# Fitting a nanobody to the strands and helices of a PqqD family protein

A surface built from both strands and helices asks a binder for several kinds of chemistry at once. Backbone groups need hydrogen bond partners, greasy side chains need cover, and charges need either water or an opposite charge. That was the problem posed by this site on a PqqD family protein from Planctomycetota.

Target sequence: MLELNYRVTPDPDVVITELEGKEAVLLHLGTKMYFTLNETGLRIWQMLSSGLTAGEISEIIQNEFDVLPEKARESVLKLIHELIREKLVKVVDG

Starting nanobody (VHH): EVQLQASGGGLVQAGGSLRLSCAASGRTSITNSMAWFRQAPGKEREFVTAILSALGDTSYTDSVKGRFTISRDNAKNTVYLEMNSLKPEDTAVYYCATHSSSIGRIRVFSDDYDYWGQGTQVTVSS

Modelled complex:
Amino acid sequence: MLELNYRVTPDPDVVITELEGKEAVLLHLGTKMYFTLNETGLRIWQMLSSGLTAGEISEIIQNEFDVLPEKARESVLKLIHELIREKLVKVVDG
Amino acid sequence: EVQLQASGGGLVQAGGSLRLSCAASGRTSITNSMAWFRQAPGKEREFVTAILSALGDTSYTDSVKGRFTISRDNAKNTVYLEMNSLKPEDTAVYYCATHSSSIGRIRVFSDDYDYWGQGTQVTVSS
Repeated sequence: MLELNYRVTPDPDVVITELEGKEAVLLHLGTKMYFTLNETGLRIWQMLSSGLTAGEISEIIQNEFDVLPEKARESVLKLIHELIREKLVKVVDG
Repeated sequence: EVQLQASGGGLVQAGGSLRLSCAASGRTSITNSMAWFRQAPGKEREFVTAILSALGDTSYTDSVKGRFTISRDNAKNTVYLEMNSLKPEDTAVYYCATHSSSIGRIRVFSDDYDYWGQGTQVTVSS
């Protein structure tokens, strides 16, 4: 389980293409796999790319998407765990 | 939470068609993919098809390819399963499911899905 104070950063081999409707596609050039991000996922990706911690992202997401604090935290951590598993981000020791 | 309501099942003769609907309500902004599974009597629940929200990419289990079509109406948060050329082997309870993640790819195992509808019975007679 990731702690809220850790940071992750996009893998340099990942290319993002933003779509209309505030969604995006991630392509991993090394694994050749692609993934979609919905509106919430794209927003989280942008904040990861700007260096925010999981905790900081959770606070912003709860306000922007009108979700309860516990659900925002769970959603952000679940997404980050999935991103690490698929090699889309790397953990940064802070 | 997300609530799923599946409907549209019924009794149909072999070769016939049905259209199933799965309406999502609640916090649907956290869903990224929707899928149909089915469970025949005495068998395990099996993957039928799924659709991703962003690109509309779809996948089908081999036994339904060319006969079933999944689609979605984003405005209604509803996914449809058009079933054509139905066979007695398609008889099952059909469940819709969604994975609550902001990143999407096709997932084929029932354990990958967090929220489930109550199911709708499809019966195909000879």

All structures and binding outcomes here were computed, not measured in a laboratory. Numbering is sequential along each chain and follows no antibody scheme. Each variant was made from the working design, the best so far, and compared with it.

## The CDR3 and CDR2 loops

With G104R in CDR3, the predicted association with the target seemed to deteriorate. Arginine added bulk and charge where glycine had no side chain, but neither the start nor the variant could be placed reliably on the target, so no contact explained the loss.

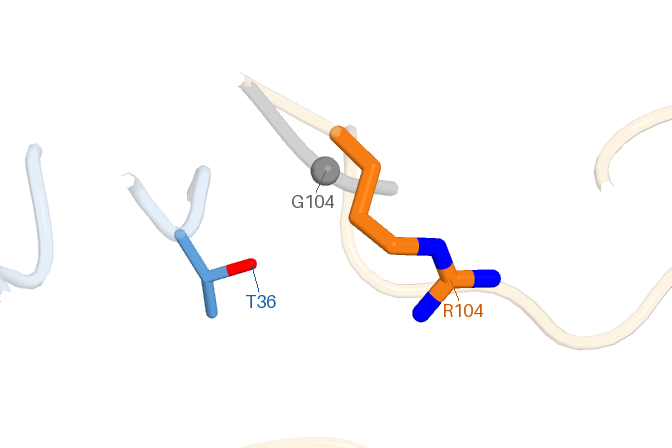
G104R near target Thr36, with the old side chain gray, the new one orange and target residues blue, as in all the close-ups. Each close-up shows one of several predicted models, with close polar atoms joined by dashes; the text goes by what most predictions agree on, which may be fewer bonds.

With A54S applied in CDR2, modelled binding was roughly maintained. The added hydroxyl left the binding position just as uncertain, and alanine stayed.

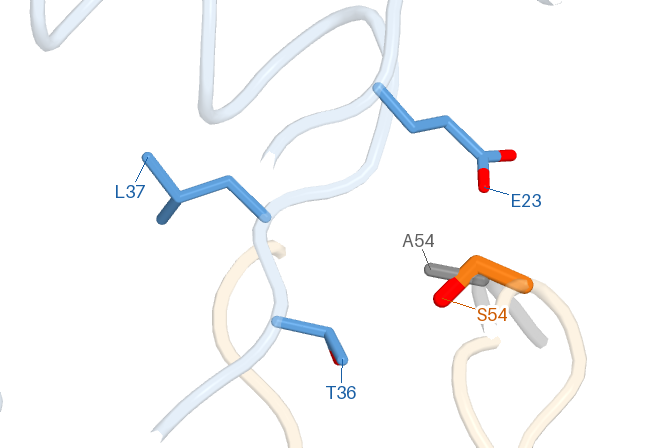
A54S near target Glu23, Thr36 and Leu37.

The CDR3 pair I103R and R105L raised a flag for a predicted affinity loss. It effectively swapped a greasy position and a charged one. With the docking still unsettled, neither substitution could be blamed, and both were dropped.

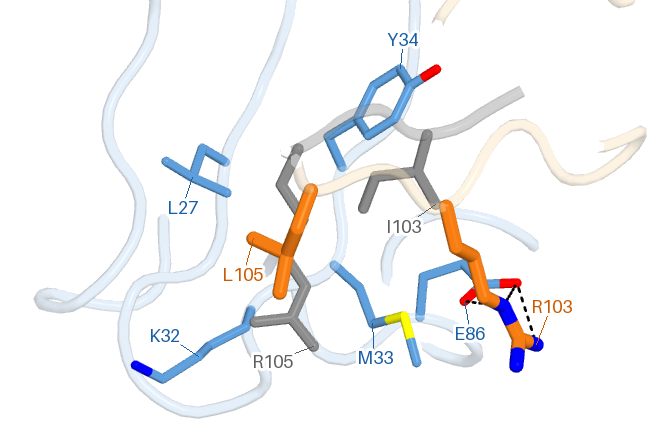
I103R and R105L, with the old binder laid onto the new pose, near target Met33, Tyr34 and Glu86.

With S53L and H99R, the computed association seemed to improve greatly, and this variant became the working design. A well-defined complex appeared, in which Arg99 of CDR3 formed a salt bridge with Glu82 on a target helix. Arginine's length and dependable positive charge suited that acidic partner. Leu53 in CDR2 made no lasting contact, though this pair alone could not show how the credit divided.

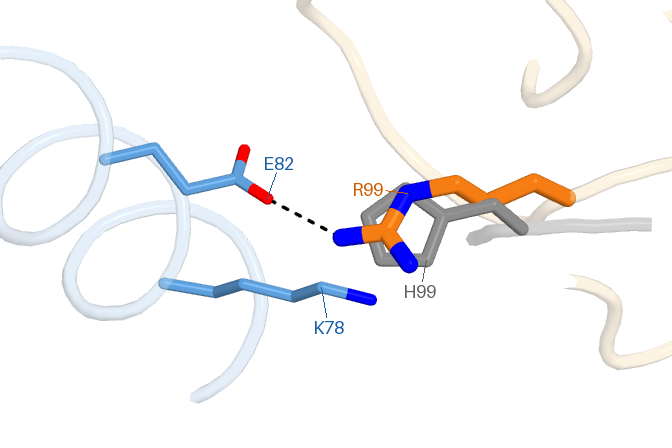
H99R near target Lys78 and Glu82.

## Along the target strand and the neighboring helix

With L55I applied in CDR2, predicted binding was enhanced, and the substitution was kept. Leucine had rested against target Val25, Tyr34 and Thr36, whereas isoleucine met only the last two. Branching closer to the backbone may have fitted the strand better, but the contacts did not explain the gain.

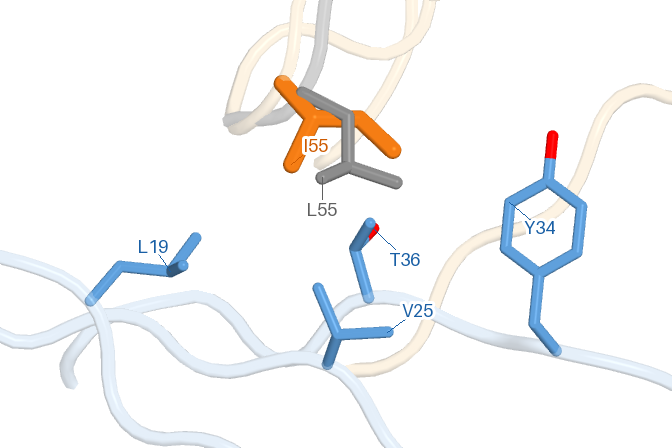
L55I near target Leu19, Val25, Tyr34 and Thr36.

R105Y was flagged for a large loss of predicted affinity and discarded. Both arginine and tyrosine lay against target Met33 and Phe35, so the immediate partners were unchanged. Arginine's flexibility, or its charge near the acidic helix, may have mattered.

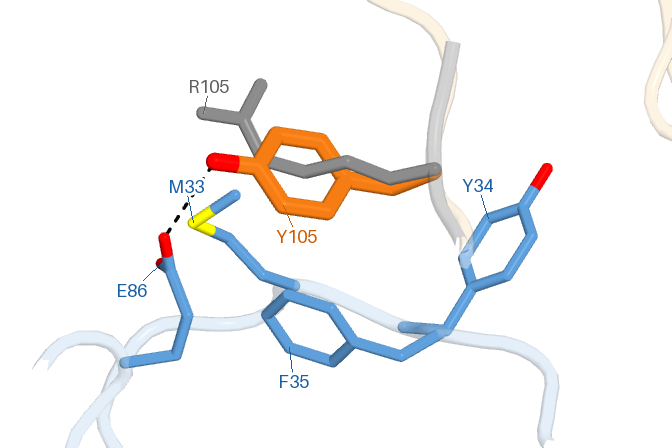
R105Y near target Met33, Tyr34, Phe35 and Glu86.

With the reversion R99H, the modelled association seemed to deteriorate. The salt bridge to target Glu82 gave way to glancing contact with Lys78 and Glu82. This isolated a contribution from Arg99, which stayed, although the complex remained defined without it.

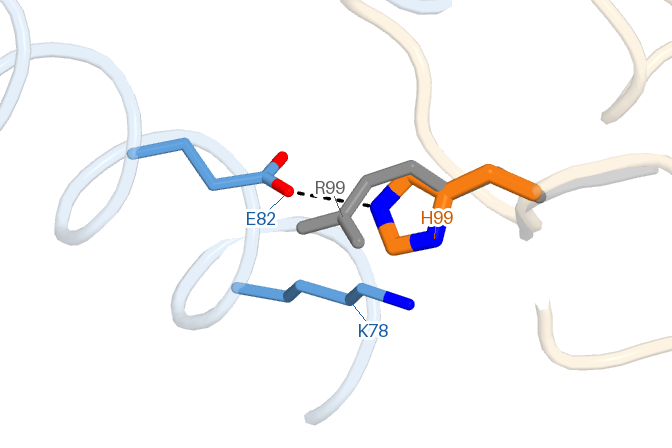
R99H near target Lys78 and Glu82.

With L52V and G104L applied, expected binding was sharply reduced. Leu52 in CDR2 had only grazed target Tyr34 and Thr36, while Gly104 had shared a backbone-to-backbone hydrogen bond with Thr36. The variant no longer docked reliably and was dropped. Either substitution could have been responsible.

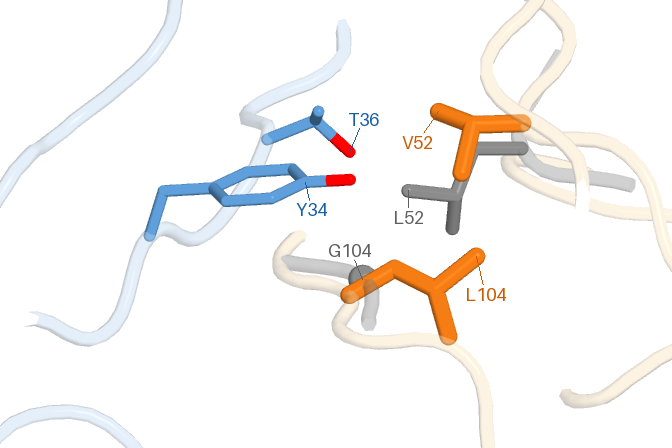
L52V and G104L near target Tyr34 and Thr36.

L52Y drew a flag for a large predicted affinity loss, so leucine stayed. Tyrosine pressed more fully against target Tyr34 and Thr36, and binder Ser101 gained a backbone hydrogen bond to target Asn38. However, binder Ala54 and Ile55 both lost their packing against Thr36, suggesting that the ring won its contacts by displacing its neighbors.

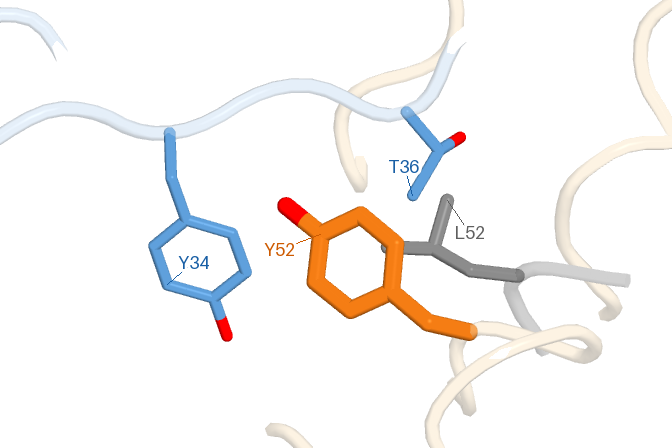
L52Y near target Tyr34 and Thr36.

## CDR1 and CDR3 around target Asn38

With I30V in CDR1, the predicted association seemed to hold. Both side chains only brushed target Asn38, so one methyl group apparently mattered little here. The working design kept isoleucine.

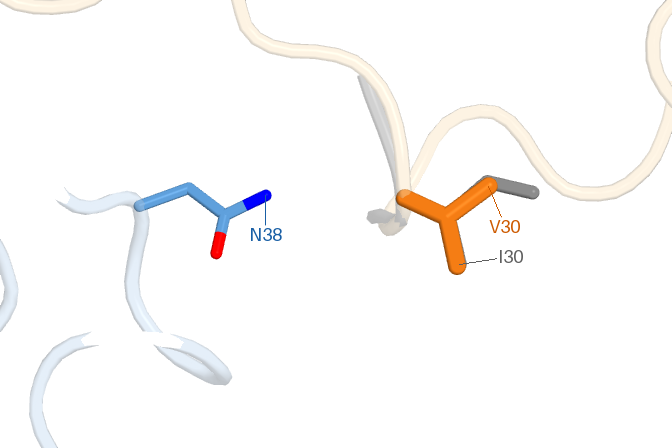
I30V near target Asn38.

With S29A and N32D applied in CDR1, computed binding was reduced, and neither was kept. The backbone hydrogen bond between Ser29 and target Asn38 faded to a light touch with alanine. Asn32 had hydrogen bonded to target Thr36, while aspartate, which lacks the amide donor, found no consistent partner. The two losses could not be weighed separately.

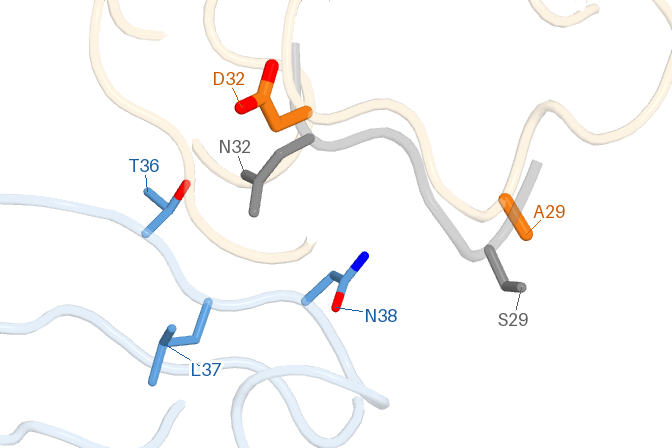
S29A and N32D near target Thr36, Leu37 and Asn38.

N32P with S102L signalled a predicted affinity gain, and both entered the working design. Pro32 gave up the hydrogen bond to target Thr36 and merely skimmed that residue. Leu102 kept serine's backbone bond with target Asn38 and its packing against Leu79, and also settled against Asn38, Thr40 and Gly41. Fuller packing between the helices was a plausible cause, though proline might also have helped by stiffening CDR1.

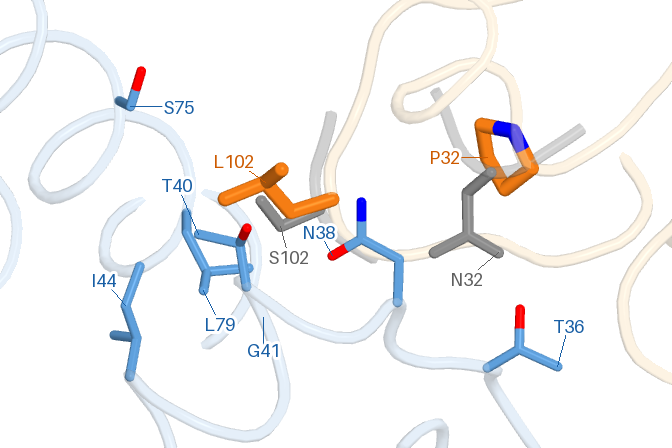
N32P and S102L near target Thr36, Asn38, Thr40, Gly41 and Leu79.

With L102Q and R107H, the modelled association seemed to hold, and the working design stayed unchanged. Gln102 kept the backbone bond and the packing against target Asn38 and Leu79, trading the rest for hydrogen bonds to Thr40 and Ser75. His107 hardly reached target Glu86, with which arginine had formed a salt bridge. Both changes may have been neutral, or they may have offset each other.

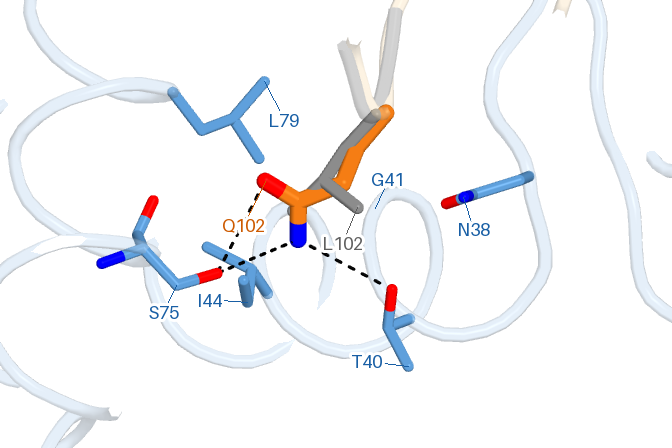
L102Q near target Asn38, Thr40, Ser75 and Leu79.

## The strand from target Met33 to Leu37

With L52P applied, predicted binding was greatly reduced, and the variant was dropped. Leucine's contact with target Tyr34 and Thr36 had been faint, yet with proline the whole docking became uncertain. Proline restricts the backbone and removes its amide hydrogen, so it may have distorted CDR2.

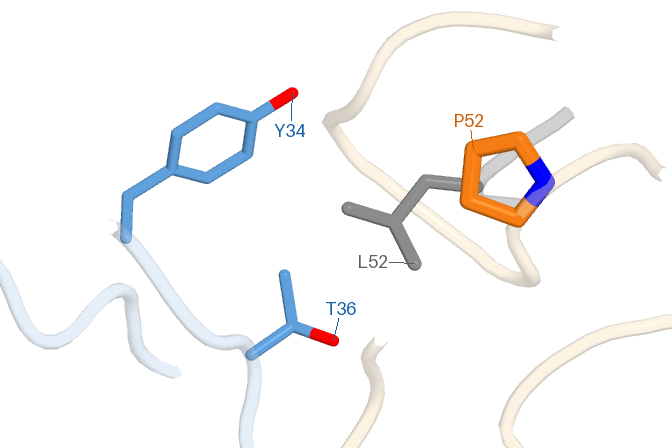
L52P near target Tyr34 and Thr36.

G104Q with R105N was flagged for a computed affinity loss and set aside. Gln104 preserved the backbone bond with target Thr36. The shorter, neutral Asn105 still met target Phe35, but lost Met33 and the salt bridge that Arg105 by then made with Glu86. Elsewhere, binder Ser29 lost its bond to target Asn38, and binder Arg99 no longer sat near the like charge of target Arg85. Neither substitution's share could be isolated.

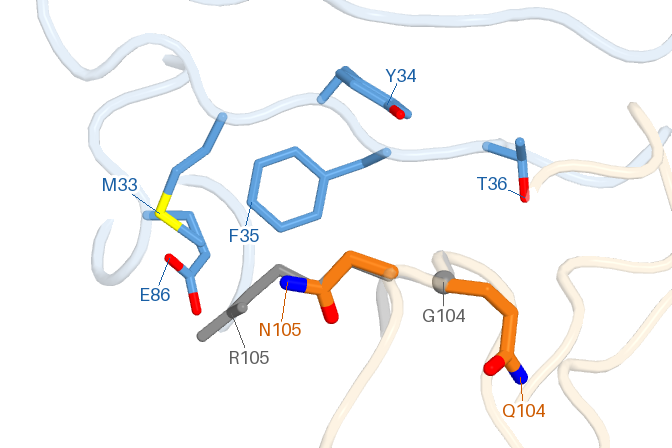
G104Q and R105N near target Met33, Phe35, Thr36 and Glu86.

With I103V, the predicted association seemed to deteriorate badly, so isoleucine stayed. Both residues nestled against target Phe35, Leu37, Leu79 and Glu82, where strand meets helix. The partners alone did not explain the drop, but losing a methyl group from a snug, mostly hydrophobic pocket could have left a costly gap.

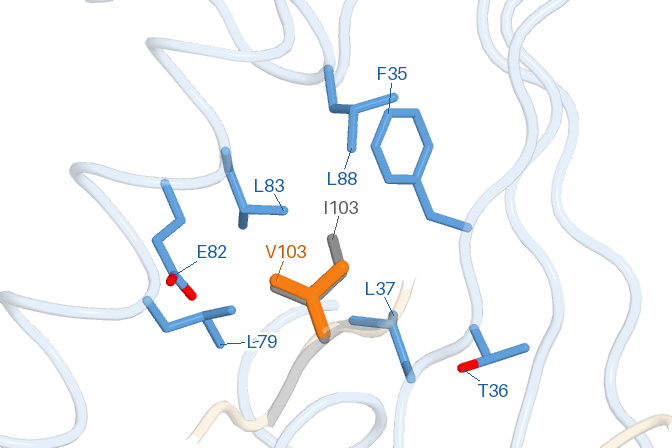
I103V near target Phe35, Leu37, Leu79 and Glu82.

## Charged and polar contacts around the site

With R107P applied, modelled binding was reduced, and arginine was retained. The salt bridge to target Glu86 vanished with nothing in its place, and binder Arg105 came away from target Met33. Since histidine had been tolerated here alongside L102Q, a change in loop shape may have counted as well as the lost charge.

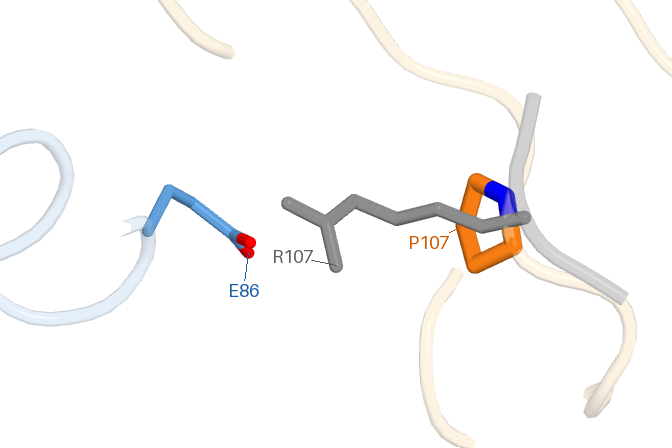
R107P near target Glu86.

S29K registered as making little difference to predicted affinity and was not adopted. Lysine kept the backbone hydrogen bond to target Asn38, which evidently did not require serine's hydroxyl.

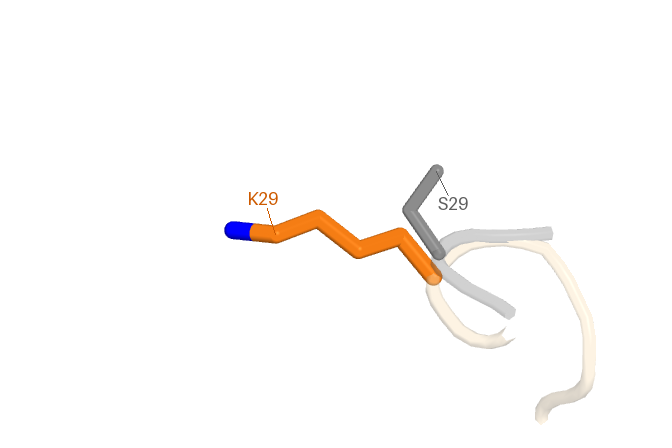
S29K, with no target residue close enough to be drawn.

With L52N and S101T, the computed association seemed to deteriorate steeply, and both were discarded. Asn52 replaced leucine's light contacts with a hydrogen bond to target Thr36, and Thr101 kept serine's bond to target Glu82. Binder Arg105 gained a hydrogen bond to the backbone of target Tyr34 but lost its salt bridge with Glu86. Earlier results made position 52 a suspect, without clearing threonine.

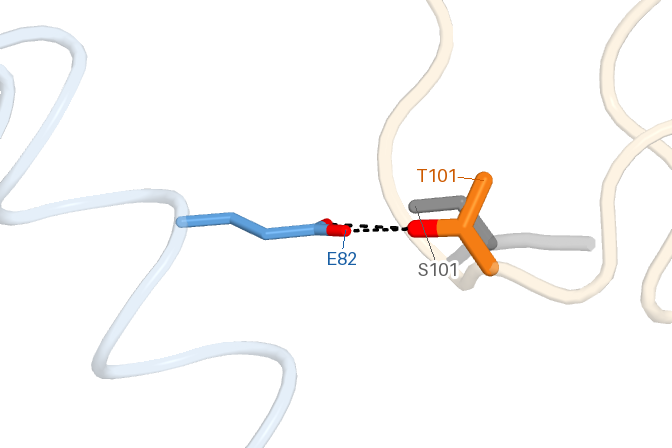
S101T near target Glu82.

## The whole interface

The best design carried N32P, S53L, L55I, H99R and S102L. It was predicted to bind far better than the start, through a confidently modelled interface.

Final sequence: EVQLQASGGGLVQAGGSLRLSCAASGRTSITPSMAWFRQAPGKEREFVTAILLAIGDTSYTDSVKGRFTISRDNAKNTVYLEMNSLKPEDTAVYYCATRSSLIGRIRVFSDDYDYWGQGTQVTVSS

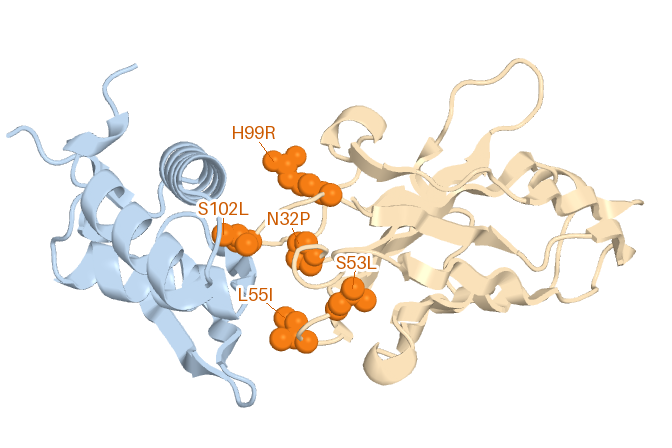
The final complex, with the target pale blue, the binder pale orange and side chains that differ from the start as orange spheres.

The predictions favored a CDR3 that paired its backbone with the target's, joining binder Leu102 to Asn38 and binder Gly104 to Thr36. Between them, position 103 needed isoleucine's full hydrophobic bulk against target Phe35, Leu37 and Leu79. Position 102 accepted leucine or glutamine, each tested with a second substitution. Glycine was the safest choice at 104, although the evidence against larger residues came from paired changes or an uncertain complex.

Around that center, the models favored positive charge facing the acidic helix, with binder Arg99 meeting Glu82 and binder Arg105 and Arg107 meeting Glu86. Arg105 also covered target Met33 and Phe35, while binder Ser100 and Ser101 hydrogen bonded to Lys78 and Glu82. From CDR2, Ala54, Ile55 and Asp57 together covered target Tyr34 and Thr36, with isoleucine preferred to leucine at 55. CDR1 was more forgiving, tolerating lysine at 29 and valine at 30.

The predictions argued against shrinking Ile103, putting tyrosine at 105 or proline at 107, and giving up Arg99. They also consistently favored keeping Leu52: it scarcely touched the target, yet every variant that replaced it fared far worse, even those that made new contacts.